# Tuning an antibody against a YtkA-like protein

Our target is a YtkA-like domain-containing protein from Rhizocola hellebori: MTRRLPVPLLLAGLMMLTACQAPPPVSLDEKTASYSVSLQLDGATLGQRTATIELSGPEPSQVVLSPAMRQMGMTGPEALATKVDEGRYEARGEFFSMLGGWEIAVRIDGPSGQEVATFDVEVVP

We start from this antibody Fv, its heavy (HC) and light (LC) chains each numbered sequentially: VH: QVQLQQSGAELVRPGTSVKVSCKASGYDITYYAMEWIKQRPGQGLEWIGVIEPYDDIINYNEKFRVKATLTADKSSSTAYMQLSSLTSDDSAVYFCARGNLRYWGQGTLVTVSA VL: DIVMTQAAPSVPVTPGESVSISCRSSKSLLEYEEDTRLFWFLQRPGQSPQVLIYRASNRYSGVPDRFSGSGSGTAFTLRISRVEAEDVGVYYCMQDLELPLTFGSGTRLEIK

Every structure and mutational effect here is inferred from how a model rates the predicted interface, not measured.

## HC Y31->W and A33->S

Let's begin in the first heavy-chain loop, where Y31 rests against target L99 and P125, and A33 grazes target Q71 and M72. Enlarging the ring and adding a hydroxyl is predicted to impair binding severely. The model cannot place this variant reliably, so we have no new contacts to explain why. The starting design remains our template, the best so far.

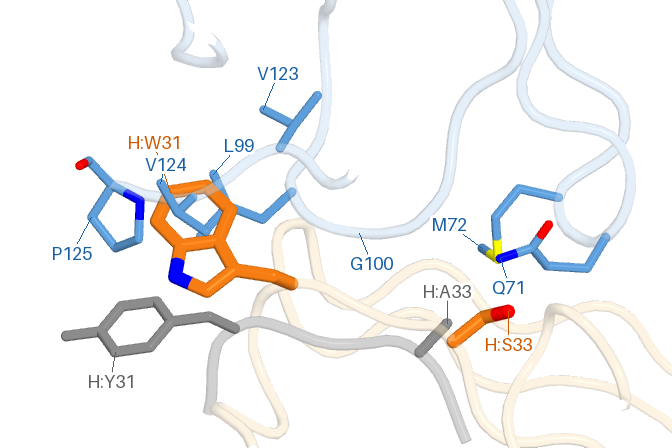
HC Y31->W and A33->S near target Q71, M72, L99 and P125, with old side chains gray, new ones orange and target residues blue. The close-ups each come from a single predicted structure, whose polar contacts are dashed; the description keeps to bonds found in a majority of the models.

## HC Y32->Q and R98->Y; LC R55->F and D96->G

HC Y32 contacts target E122, which HC R98 only brushes. LC R55 forms a salt bridge with target E103 and a backbone hydrogen bond to T118, while LC D96 lies against target R70. This variant is predicted to diminish binding sharply, and its pose is uncertain. Phenylalanine cannot make either polar interaction, which may contribute.

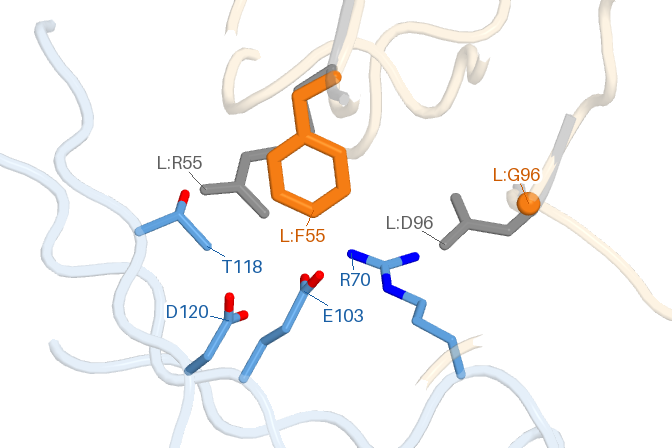
LC R55->F and D96->G beside target R70, E103 and T118.

## LC Y32->Q, E33->I, R37->K and L97->Y

On the light chain, Y32 covers target A105, R107 and V116, and R37 pairs with target E103 while touching R70. E33 and L97 skim target Q114 and R70, respectively. Together, the mutations are predicted to impair binding greatly, leaving no dependable pose. Glutamine may cover that strand surface poorly, and lysine, though positive, lacks arginine's reach.

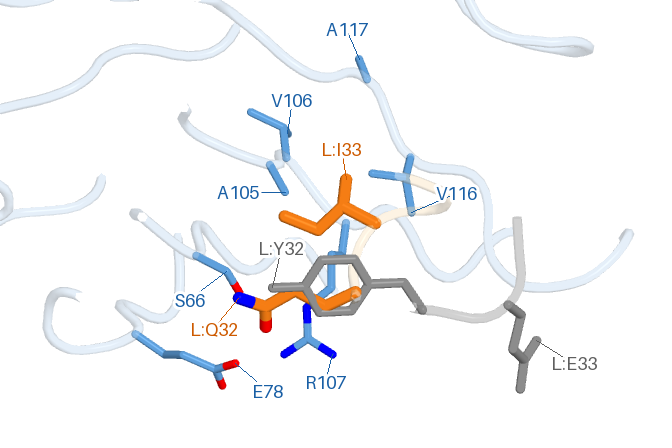
LC Y32->Q and E33->I with target A105, R107 and V116.

## HC Y31->W; LC D35->M

Here the tryptophan again replaces the tyrosine on target L99 and P125, while methionine replaces an aspartate that scarcely reaches target T118. The pair is predicted to diminish binding steeply. With no trustworthy structure, the cause stays open.

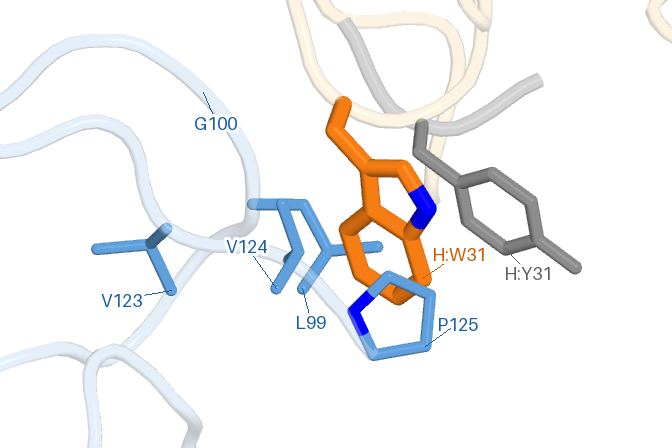
HC Y31->W near target L99, G100 and P125.

## HC Y31->G and N100->D; LC R55->D and L99->Y

Besides HC Y31 and the salt-bridging LC R55, we change HC N100, which hydrogen-bonds to target Q71, and LC L99, which sits against target Q71, M72 and G73. This combination is predicted to impair binding heavily, and no clear pose emerges. Glycine removes a packing surface, and LC D55 would face target E103 with like charge; either could matter.

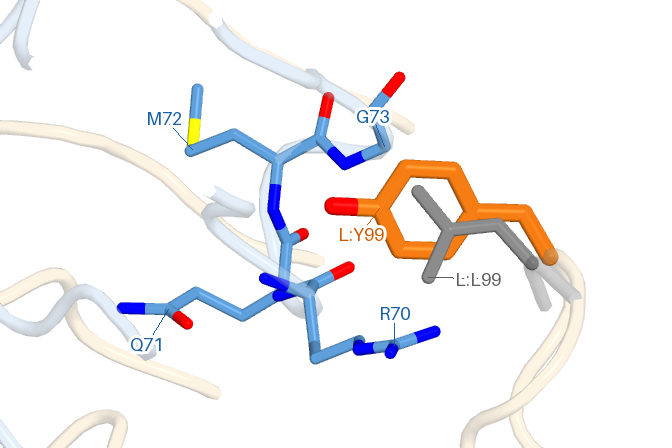
LC L99->Y beside target Q71, M72 and G73.

## HC Y31->W and I57->V; LC E34->V and R37->Q

Now the tryptophan comes with three other partners. HC I57 leans on target M72 and M98, LC E34 touches target E115, and LC R37 bridges to target E103. The set is predicted to diminish binding drastically, with the placement unresolved. Losing the salt bridge and shortening the isoleucine are both plausible causes.

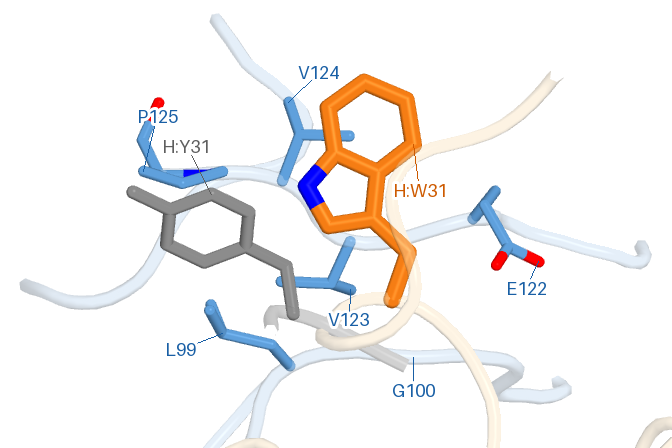
HC Y31->W with target L99, V124 and P125.

## HC Y32->H and I57->V; LC D35->M

What about a smaller ring at HC 32, facing target E122, with the shortened HC 57 over target M72 and M98, and methionine at LC 35, near target T118? This variant is predicted to impair binding badly. Its pose is unreliable, and all three mutations remain suspects.

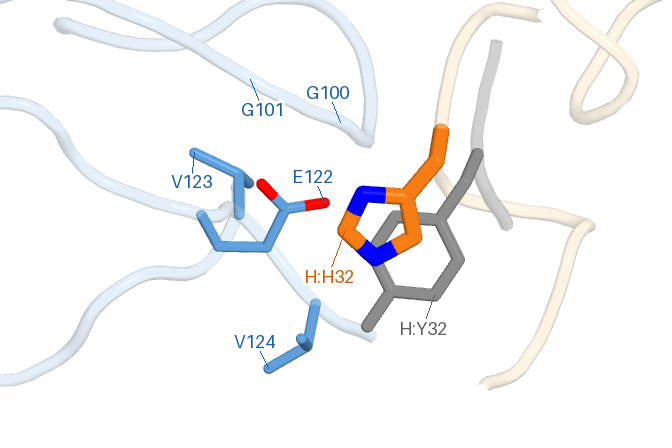
HC Y32->H near target G100 and E122.

## HC Y31->W and E52->Q

Next, the mutation over target L99 and P125 joins one in the second heavy-chain loop, where E52 lies against target M72 and M98. The pair is predicted to improve binding, and it becomes the template.

HC W31 contacts target V124 and P125, and its backbone hydrogen-bonds to that of target G100. HC Q52 keeps M98 and hydrogen-bonds to the target's L99 backbone. Elsewhere, HC Y32 gains a hydrogen bond to target E122, though LC D35 approaches the like-charged target E103.

A neutral amide probably suits this greasy patch better than a carboxylate, and it can donate a hydrogen bond. Remember, though, that the tryptophan fared poorly with other partners, and neither mutation is tested alone.

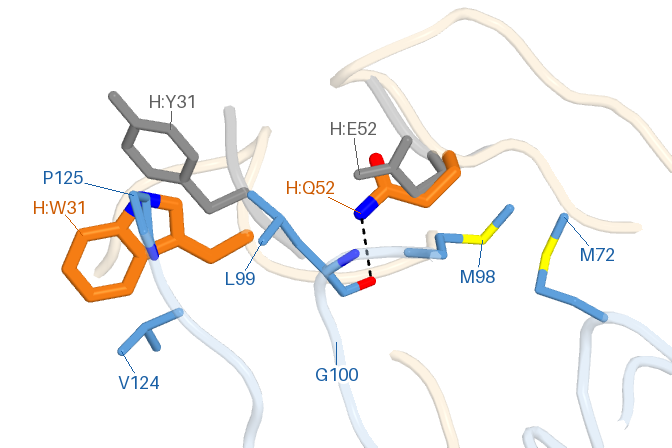
HC Y31->W and E52->Q with target M98, L99, G100, V124 and P125.

## HC T30->P and Y32->K; LC D96->Q and L99->Y

In our new template, HC T30 grazes target L99, and HC Y32 contacts target G100 and E122. LC D96 meets target R70, and LC L99 meets target M72 and G73. Replacing all four is predicted to diminish binding sharply, with no settled pose. Proline might distort its loop, or tyrosine might crowd the target around G73.

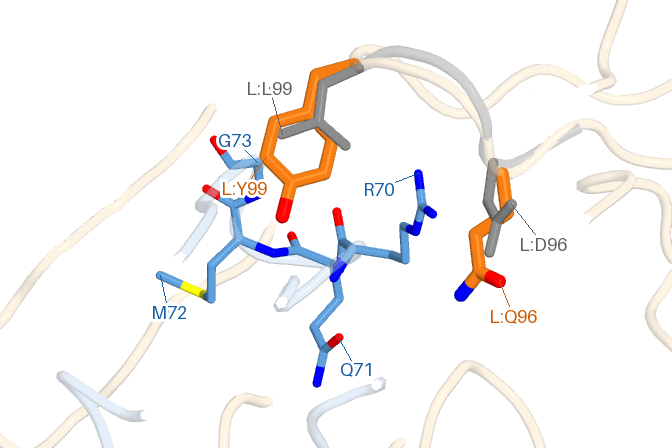
LC D96->Q and L99->Y beside target R70, M72 and G73.

## HC N59->G and G99->L; LC R37->V

HC N59 hydrogen-bonds to the target's M72 backbone, HC G99 brushes target Q71, and LC R37 pairs with target E103. These mutations are predicted to impair binding severely. We get no credible pose, but glycine and valine cannot make those side-chain bonds, and leucine may lack room.

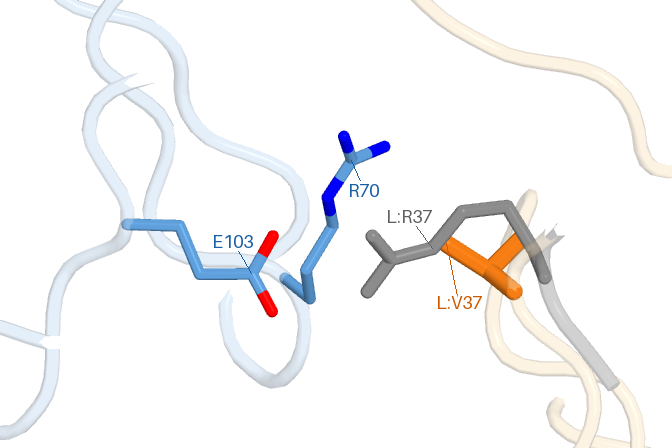
LC R37->V near target R70 and E103.

## HC Y32->H; LC Y32->F and T36->N

Watch the two tyrosines: HC Y32 touches target G100 and hydrogen-bonds to E122, while LC Y32 covers target S66, A105 and R107. LC T36 has no lasting target contact. The trio is predicted to boost binding, so we carry it forward.

HC H32 still contacts E122, LC F32 covers the same residues as before, and LC N36 makes no steady contact. LC E33 now rests against target Q114. The LC tyrosine's hydroxyl seems dispensable, but these contacts don't really explain the gain.

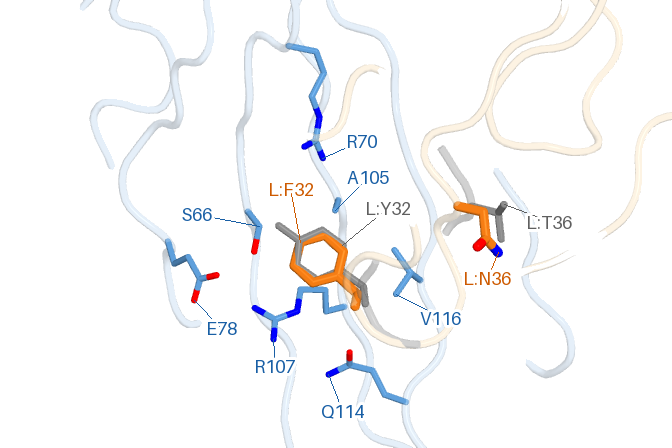
LC Y32->F and T36->N with target S66, A105 and R107.

## HC Q52->N, D55->V and N100->V; LC L99->V

HC Q52 bonds to the target's L99 backbone, and HC D55 skims target M98. HC N100 bonds to target Q71, while LC L99 touches target M72 and G73. This variant is predicted to diminish binding greatly, and the model cannot position it with confidence. Asparagine may fall short of that backbone, and valine at HC 100 has no side-chain hydrogen bond to offer.

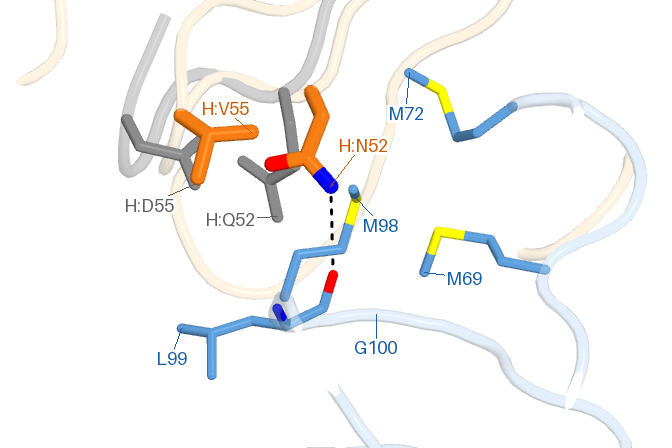
HC Q52->N and D55->V near target M72, M98 and L99.

## HC I29->F and D55->E; LC F32->Y and E34->V

HC I29 has no steady target contact, and HC D55 hardly reaches target M98. LC F32, over target S66, A105 and R107, reverts to tyrosine. LC E34 touches target E115 and V116, hydrogen-bonding to the latter's backbone. Together, these are predicted to improve binding, and the template takes all four.

Neither new HC residue holds a steady contact. LC Y32 keeps A105 and R107, and LC V34 keeps V116. HC A33 loses target M72, and LC E33 loses target Q114. Perhaps removing an acid beside target E115 helps, or HC F29 supports its loop. Valine at LC 34 also appeared in a poor variant, so it guarantees nothing.

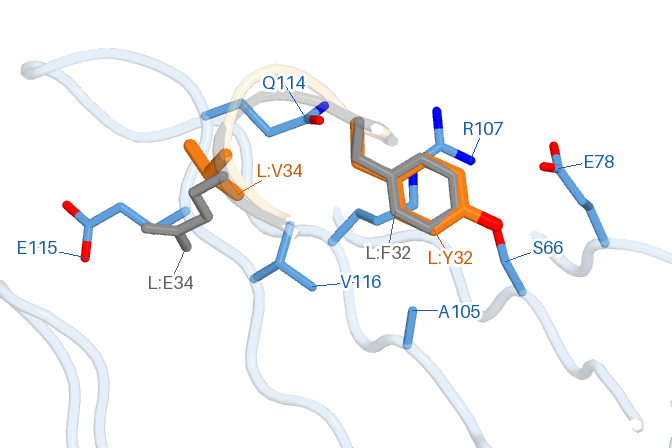
LC F32->Y and E34->V with target A105, R107, E115 and V116.

## HC I57->V; LC D35->M and R37->P

We return to HC I57 on target M72 and M98, LC D35 at the edge of target T118, and LC R37 paired with target E103. The variant is predicted to impair binding drastically, and without a reliable pose. Proline removes the salt bridge and may bend the loop, though its companions could contribute too. The template stands.

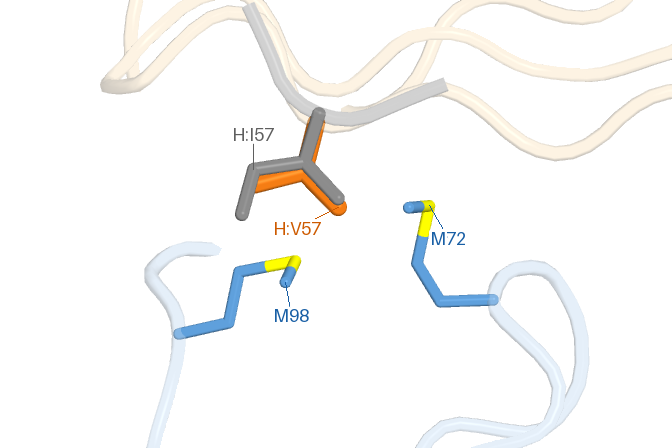
HC I57->V beside target M72 and M98.

## What this target asks of a binder

Our best design is that last template: VH: QVQLQQSGAELVRPGTSVKVSCKASGYDFTWHAMEWIKQRPGQGLEWIGVIQPYEDIINYNEKFRVKATLTADKSSSTAYMQLSSLTSDDSAVYFCARGNLRYWGQGTLVTVSA VL: DIVMTQAAPSVPVTPGESVSISCRSSKSLLEYEVDNRLFWFLQRPGQSPQVLIYRASNRYSGVPDRFSGSGSGTAFTLRISRVEAEDVGVYYCMQDLELPLTFGSGTRLEIK

It carries HC I29->F, Y31->W, Y32->H, E52->Q and D55->E, plus LC E34->V and T36->N. It is predicted to improve binding greatly over the start, with a confidently modelled interface.

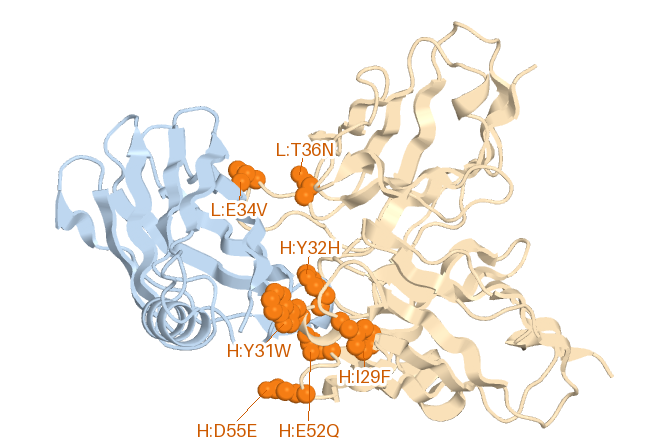
The final complex, target pale blue and binder pale orange, with side chains that differ from the start as orange spheres.

Around the target's M72, M98, L99 and P125, the predictions favor nonpolar packing with well-placed amides. HC V50 and I57 cover M72, HC Y54 meets L99, and HC W31 lies on V124 and P125. HC Q52 and N59 hydrogen-bond to the target backbone, and HC H32 to target E122.

On the light chain, they favor arginines at 37 and 55 for target E103, and acids at 31 and 96 near target R70. They also favor tyrosine or phenylalanine at LC 32 over target A105 and R107, valine at LC 34 against target V116, and leucine at LC 99 beside target M72 and G73.

What should we avoid? Every variant replacing LC R37, R55, D96 or L99, or HC N100, is predicted to diminish binding sharply, as is every one carrying HC I57->V or LC D35->M. All these mutations came in groups, so take them as cautions about combinations, with no single residue proven responsible.